The target was a DUF1824 family protein from Pseudomonas.

Target sequence: MDTCQSFSTVEIKNLVFQHLCDCSPAQQVVFAACRVPFYACTRLRFGEPEDVLVVAELPNGILYFGEGDEGFGLGLPDGQGRLHCQGQYALALTQALSRAGFHR

Starting nanobody, numbered sequentially along the chain: QVQLVESGGGLVQTGDSLRLSCAASGRTFGILFLGWFRQAPGKERELVAAIVLRDGKPYYADFAKGRFTISRDNAKNMLYLRMSSLKPEDTAVYYCAALQAIPRGGRILYVEYWGQGTQVTVSS

Folding the sequences together gives this model.
């Protein structure tokens, strides 16, 4: 039953690094200041739960990586440990940071 | 809760050096980064350099690399920007800035602080 491939923590760290190379210096500072040890969280999208990996806690949202999306998104915590998806997901890191108010 | 006061700006000539200072005071626990931003008239505010306090690493905008050095004196709560090889395009108001994380009842409040700015003018 374990036929699906998922990203390891090392693979996600490498992917984040690759995406940071396309971020502006200001975006890199914000990410470096707000990054957290990666942890799993449940995202609600159209009421459906999905596991995502939190990579940073920004002033205005939780920045996560969605393995199924192969991309980043923003969520707001609901007080029960889940994230409500905010707008677009499956973004490049620079796009997700820009949507959080940290433009290139 | 945090106050940032810049100093050290002025009128200089192309090729000169200048050191900006920023005094941070108040409740400074939880600061995530300290940095310098600049804004020329009619342009967007842009990062010059910052130190992320978690790792102590400096970050520089491309135009600042090799010419500007950011440093911090924890004992004096001071942030410095040494600028060398100044050019007319470096003319701007330079702002000290901080981002602070404040625990509030199981949540984190994030607050931005900005100084009033110090003018740097580089003549030809």
């Amino acid at each position: 039953m374990d036929t699906c491939q998922s990203f390891s923590t090392v693979e996600i760290k490498n992917l984040v690094f690759q995406h940071l190379c396309d971020c502006s210096p200001a975006q890199q500072v914000v990410f470096a200041a707000c990054r957290v040890p990666f942890y799993a969280c449940t995202r609600l999208r159209f009421g459906e739960p999905e596991d995502v990996l939190v990579v940073a806690e920004l002033p205005n949202g939780i920045l996560y990586f969605g393995e199924g999306d192969e991309g980043f998104g923003l969520g707001l915590p609901d007080g029960q440990g889940r994230l409500h998806c905010q707008g677009q997901y499956a973004l490049a890191l620079t796009q997700a940071l820009s949507r959080a108010g940290f433009h290139r | 809760q945090v106050q940032l006061v810049e100093s050290g700006g002025g009128l200089v000539q192309t090729g000169d050096s200048l050191r900006l200072s920023c005094a941070a005071s108040g409740r400074t626990f939880g600061i995530l980064f300290l940095g310098w931003f600049r804004q020329a008239p009619g342009k967007e505010r842009e990062l010059v350099a910052a130190i992320v306090l978690r790792d102590g690493k400096p970050y520089y905008a491309d135009f600042a690399k090799g010419r500007f050095t950011i440093s911090r004196d924890n004992a004096k709560n001071m942030l410095y920007l040494r600028m060398s090889s100044l050019k007319p395009e470096d003319t701007a108001v330079y702002y000290c800035a901080a981002l602070q994380a404040i625990p509030r009842g199981g949540r984190i409040l994030y607050v931005e602080y900005w100084g009033q700015g110090t003018q740097v003018t580089v003549s030809s």

Every structure and binding outcome here was computed, and none was measured.

Under the binder substitutions Tyr59→Lys and Tyr110→Phe, predicted binding was far worse than for the starting design. Tyr59 in CDR2 had rested on the target's helical Gln28, Val29 and Ala32. Tyr110 in CDR3 had lain against target Leu58 and Pro59 and hydrogen-bonded to the backbone of Glu57. The mutant had no reliable pose, which could reflect the loss of either the ring at 59 or the hydroxyl at 110.

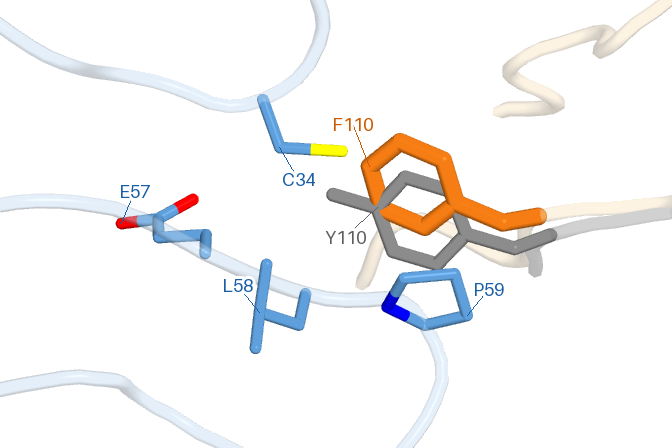
Tyr110→Phe is overlaid on the earlier pose, with the old side chain gray, the new one orange and target Cys34, Glu57, Leu58 and Pro59 blue. The close-ups each come from a single predicted structure, whose polar contacts are dashed; only those that persist from model to model count as bonds in the text.

Leu99→Ile in CDR3, compared with the starting design, was predicted to reduce affinity sharply. Leu99 had made no consistent target contact, yet the mutant could not be placed with confidence. The contacts did not explain this, though branching closer to the backbone may have disturbed the loop.

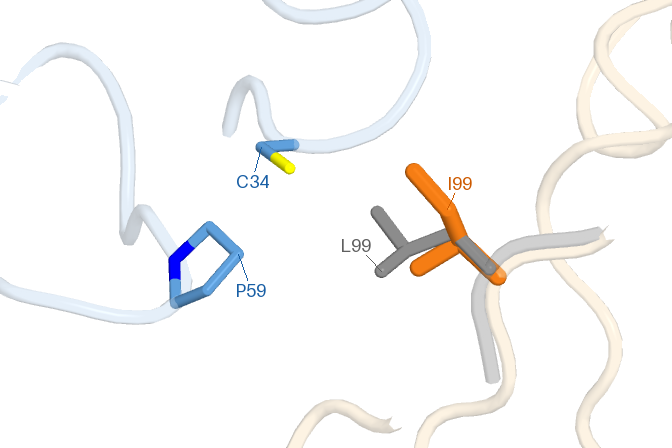
Leu99→Ile is overlaid on the earlier pose near target Cys34 and Pro59.

For this binder, Tyr110→Lys greatly helped predicted binding, and the mutant became the working design. Lysine kept the hydrogen bond to the target's Glu57 backbone and the contact with Pro59, while exchanging Leu58 for Cys34. Elsewhere, binder Phe33 gained contact with target Ala33, and binder Arg54 gained a hydrogen bond to the backbone of target Ala32. A flexible chain ending in an amine may have reached the backbone carbonyl more easily than a rigid phenol, letting the other loops settle.

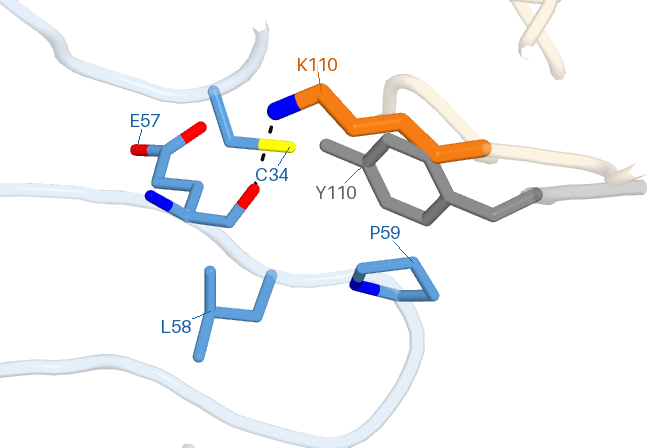
Tyr110→Lys is shown with target Cys34, Glu57, Leu58 and Pro59.

Ile102→Gly with Pro103→Asp, set against the working design, came out far worse in predicted binding. Neither CDR3 position engaged the target steadily before or after, and a new contact between binder Ile108 and target Pro77 did not compensate. The contacts offered no reason for the loss.

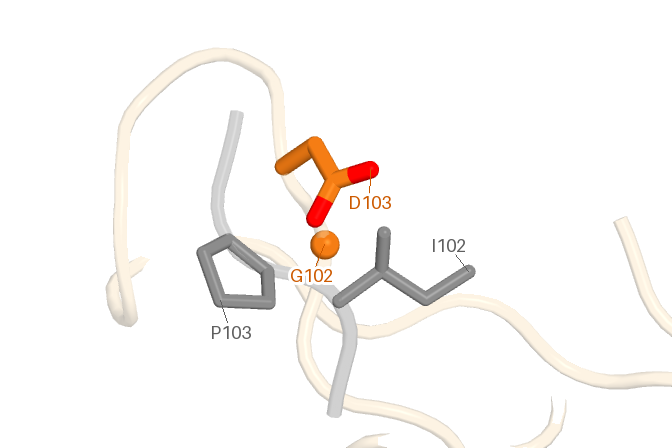
Ile102→Gly and Pro103→Asp are shown, with no target residue close enough to draw.

Under Glu112→Ile in CDR3, modelled binding was better, and the substitution was kept. Both side chains only grazed target Phe102, and binder Lys110 lost its contact with target Cys34. Removing a charge beside an aromatic ring may have helped, but no new packing accounted for the gain.

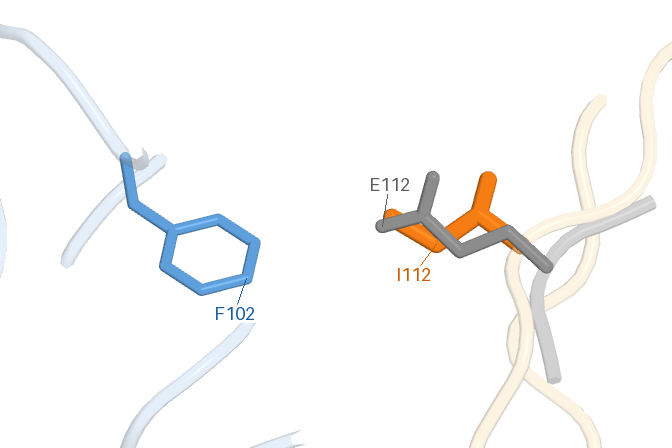
Glu112→Ile is shown with target Phe102.

Leu32→Asn with Val52→Ile, compared with the working design, was predicted to reduce affinity greatly. Leu32 in CDR1 had only brushed target Ala33, whereas Val52 in CDR2 had sat against Val29, Ala32 and Ala33 of the target helix. No dependable pose emerged, and this mutant alone could not separate the two effects.

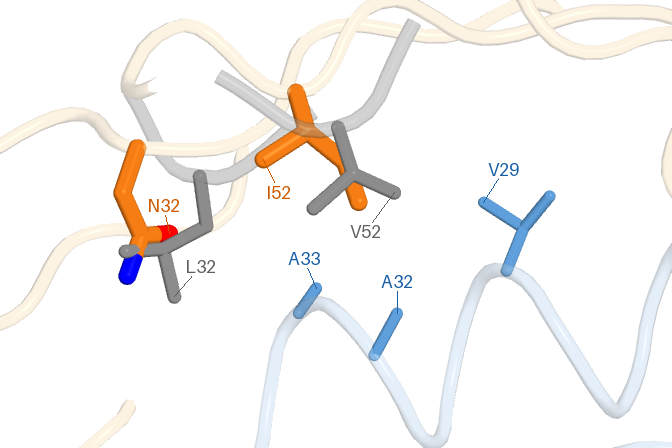
Val52→Ile and Leu32→Asn are shown with target Val29, Ala32 and Ala33.

On its own, Leu32→Asn severely hindered predicted binding and again left the pose uncertain. It was therefore enough to explain the previous loss, leaving isoleucine at 52 unjudged. Since leucine hardly met target Ala33, its hydrophobic bulk may have mattered more for supporting the binder's loops.

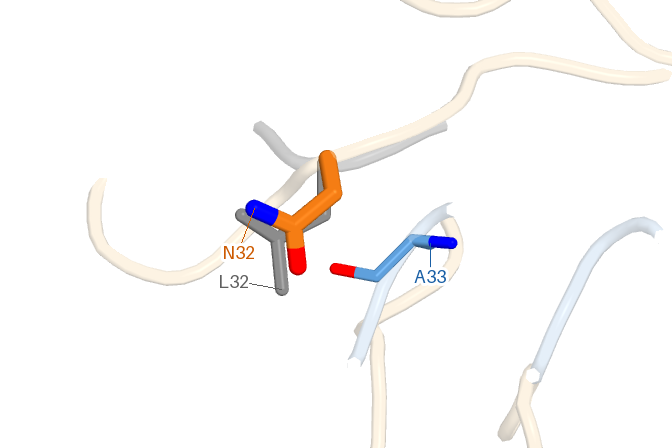
Leu32→Asn is overlaid on the earlier pose beside target Ala33.

Leu32→Phe, Val52→Thr and Arg54→Lys together were computed to bind far worse than the working design, with no trustworthy pose. Arg54 in CDR2 had lain along target Arg35 and hydrogen-bonded to the backbone there and at Ala32. Lysine offered fewer hydrogen-bonding options, threonine brought a hydroxyl to a nonpolar patch, and phenylalanine added bulk. Any of these could have been responsible.

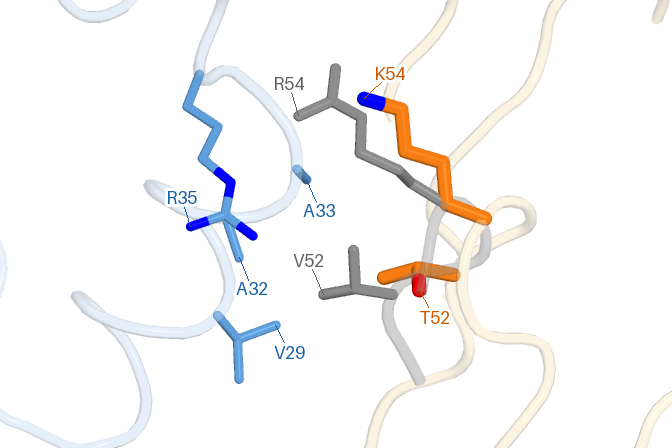
Arg54→Lys and Val52→Thr are shown with target Val29, Ala32, Ala33 and Arg35.

Under Val52→Tyr and Arg54→Asp, predicted binding was far worse, and the binder's placement became unreliable. Aspartate removed the like-charge pairing with target Arg35, but it could not donate hydrogen bonds to the backbone as arginine could. Tyrosine, meanwhile, put a large ring where valine had fitted against the helix.

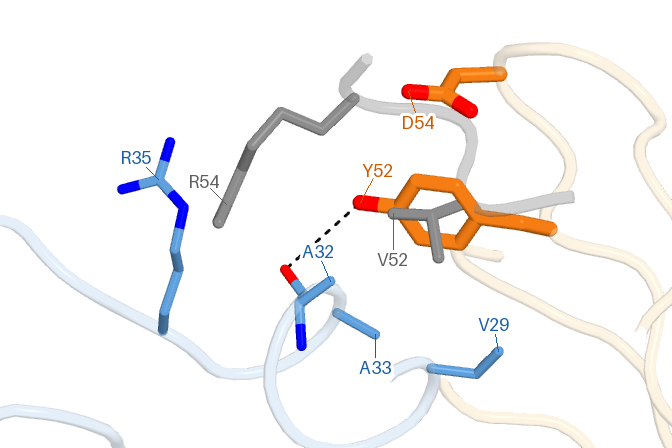
Val52→Tyr and Arg54→Asp are shown with target Val29, Ala32, Ala33 and Arg35.

Val52→Tyr alone, compared with the working design, was also predicted to cut affinity sharply. No convincing pose formed even with binder Arg54 intact, so the previous loss said little about aspartate. The space against target Val29, Ala32 and Ala33 was probably too tight for a ring.

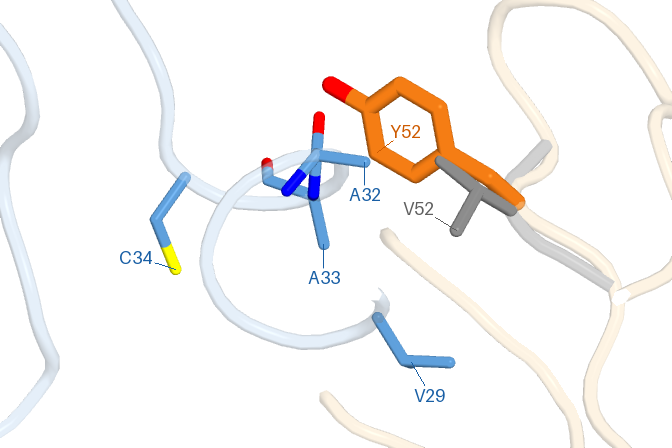
Val52→Tyr is overlaid on the earlier pose with target Val29, Ala32, Ala33 and Cys34.

For this binder, Phe29→Asp in CDR1 with Pro103→Asp and Leu109→Asp in CDR3 helped predicted binding, and all three were carried forward. None of these positions held a steady target contact before or after. Altered charge or loop preferences may have contributed, but the contacts gave no explanation, and no single aspartate could be credited.

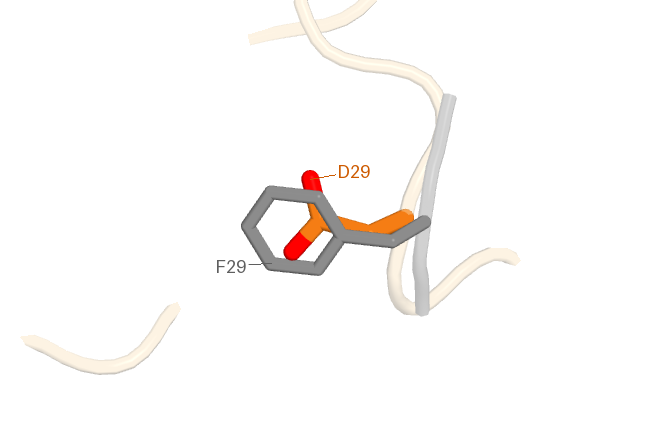
Phe29→Asp is shown, with no target residue close enough to draw.

Leu34→Met in CDR1 with Gly56→Asp in CDR2, set against the working design, came out about equivalent in predicted binding. Neither the old nor the new residues met the target consistently, and the pair was not adopted.

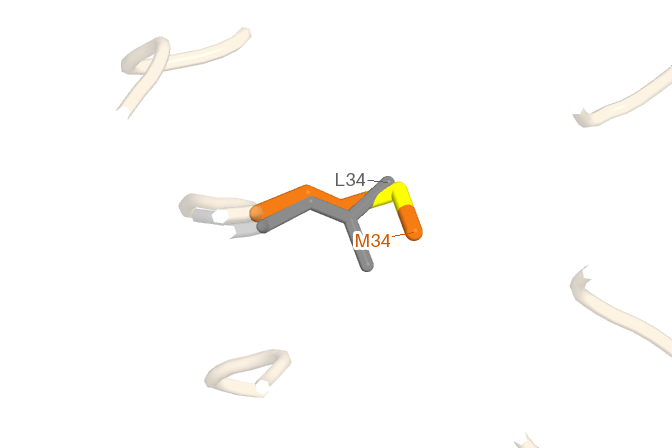
Leu34→Met is shown, with no target residue near enough to appear.

Under Lys110→Phe, modelled binding was far worse, and no reliable pose remained. Lysine had leaned on target Pro59 while bonding to the Glu57 backbone. Phenylalanine could in principle cover a proline, but its side chain had no hydrogen-bond donor, which suggested that nonpolar contact alone was insufficient here.

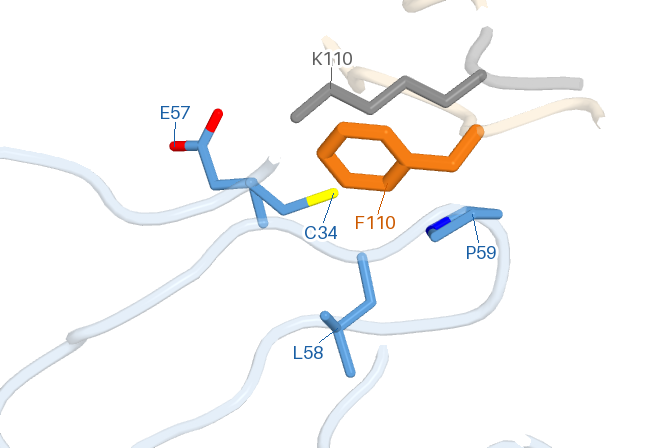
Lys110→Phe is overlaid on the earlier pose with target Cys34, Glu57, Leu58 and Pro59.

Leu32→Ile, Phe33→Asp and Val52→Lys, compared with the working design, were predicted to reduce affinity greatly. Phe33 in CDR1 had covered target Val29 and Ala33, sharing that surface with binder Val52. Burying charges on this nonpolar helix face would be costly and plausibly explained the lack of a dependable pose, though the change at binder position 32 could also have contributed.

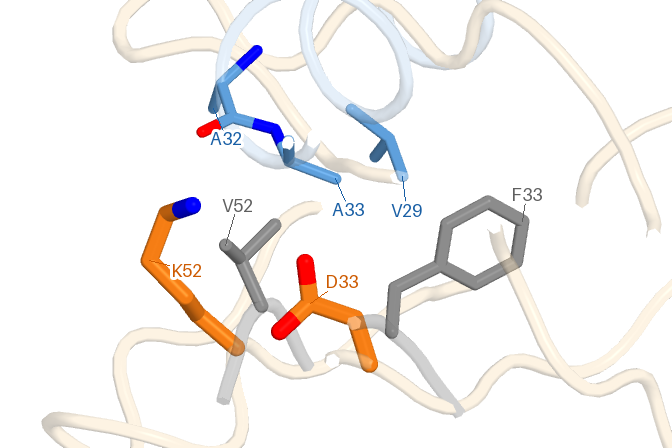
Val52→Lys and Phe33→Asp are overlaid on the earlier pose with target Val29, Ala32 and Ala33.

For this binder, Lys110→Ser strongly hindered predicted binding and left the pose unresolved. Serine could donate a hydrogen bond, but was probably too short to reach the target's Glu57 backbone or lie along Pro59 as lysine had.

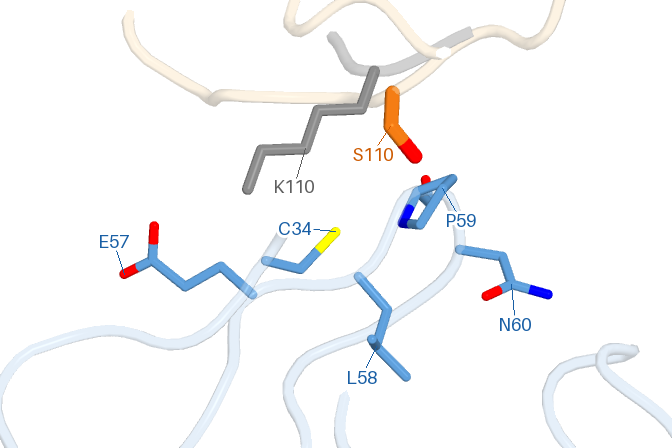
Lys110→Ser is overlaid on the earlier pose with target Cys34, Glu57, Leu58, Pro59 and Asn60.

Gly56→Asp alone was computed to bind about as well as the working design and was not kept. Neither residue made a lasting target contact, consistent with the neutral result when this substitution accompanied Leu34→Met.

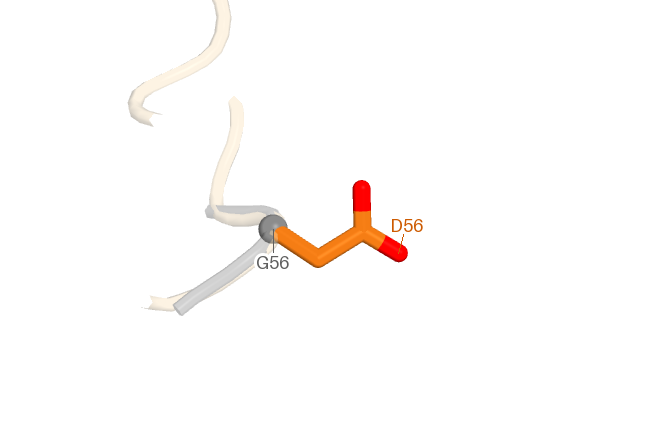
Gly56→Asp is shown, with no target residue close enough to draw.

Under Ile102→Gly and Val111→Thr, predicted binding was better, and both entered the working design. Neither CDR3 position touched the target steadily, but binder Arg107 gained a hydrogen bond to target Tyr39 and contacts with target Glu57 and Ile62. The loop may have rearranged to bring that arginine onto the target's strands, though neither substitution was isolated. Gly102 and Asp103, so damaging as a pair earlier, were now both present, which suggested that their effect depended on the surrounding sequence.

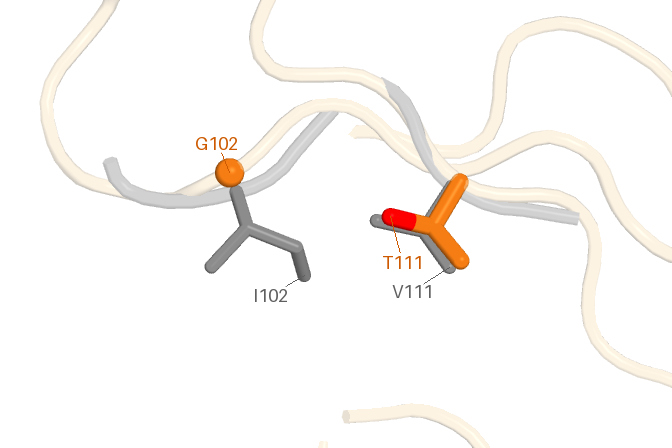
Ile102→Gly and Val111→Thr are shown, with no target residue near enough to appear.

Val52→Phe, compared with the working design, was predicted to lower affinity steeply. Valine's fit against target Val29, Ala32 and Ala33 gave way to an uncertain pose. Because phenylalanine fared like tyrosine, the bulk of the ring was a likelier cause than the hydroxyl.

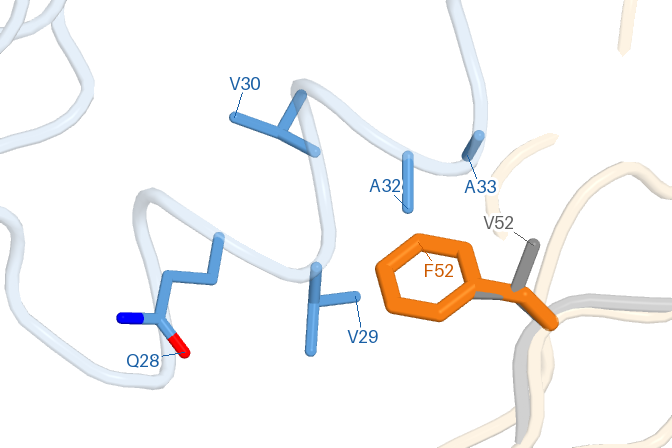
Val52→Phe is overlaid on the earlier pose with target Gln28, Val29, Val30, Ala32 and Ala33.

For this binder, Tyr59→His with Lys110→Tyr greatly hindered predicted binding, and the mutant could not be placed reliably. Histidine offered a smaller, more polar ring to target Gln28, Val29 and Ala32. Lys110 had by then regained target Cys34 alongside Pro59 and the Glu57 backbone. Tyrosine had already done much worse than lysine there, so histidine's own effect remained unknown.

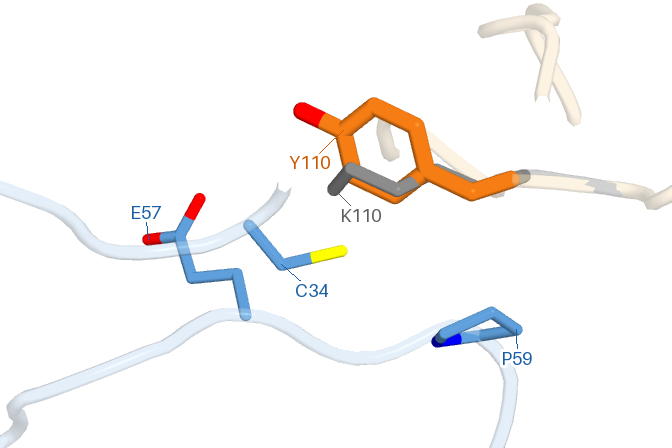
Lys110→Tyr is overlaid on the earlier pose with target Cys34, Glu57 and Pro59.

The best design overall carried Phe29→Asp, Ile102→Gly, Pro103→Asp, Leu109→Asp, Tyr110→Lys, Val111→Thr and Glu112→Ile. It was predicted to bind far better than the starting nanobody, and its interface was modelled with confidence.

Final sequence: QVQLVESGGGLVQTGDSLRLSCAASGRTDGILFLGWFRQAPGKERELVAAIVLRDGKPYYADFAKGRFTISRDNAKNMLYLRMSSLKPEDTAVYYCAALQAGDRGGRIDKTIYWGQGTQVTVSS

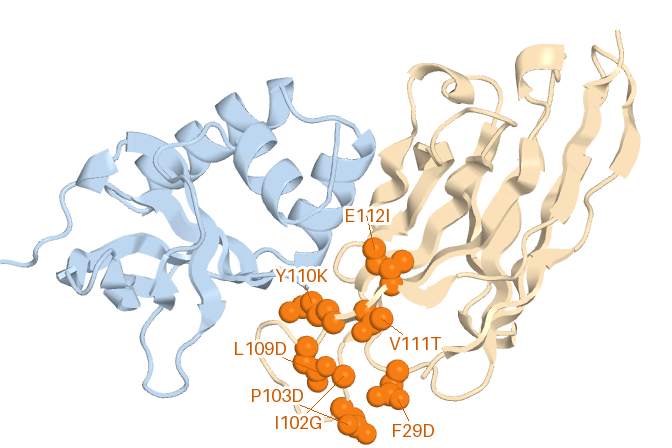
The whole final complex is shown with the target pale blue, the binder pale orange and the side chains that differ from the start as orange spheres.

On the target helix from Pro25 to Ala33, the predictions favored a close, largely nonpolar fit, supplied by binder Phe33, Leu47, Ala50, Val52 and Tyr59. Small valine suited position 52, with aromatic rings retained at 33 and 59. Just past the helix, binder Arg54 bonded to the backbone of target Ala32 and Arg35 despite the nearby like charge. Binder positions 33, 54 and 59 were changed only in combination, and 47 and 50 not at all, so their preferences were less certain.

Around the target's strands, the predictions favored a long, flexible hydrogen-bond donor at binder position 110, where lysine reached target Cys34, Pro59 and the Glu57 backbone. Binder Arg107 extended the final interface by bonding to target Tyr39 and resting on Glu57, Ile62 and Pro77, while the binder's nonpolar Ile108 covered target Leu58, Gly61 and Ile62.

The predictions disfavored aromatic rings at binder position 52, phenylalanine or serine at 110, and probably charges against the nonpolar helix face. They also favored keeping binder Leu32 and Leu99, although these made little or no target contact. Apart from lysine at 110, the predicted gains came from changing peripheral loop positions while leaving the main contact residues in place.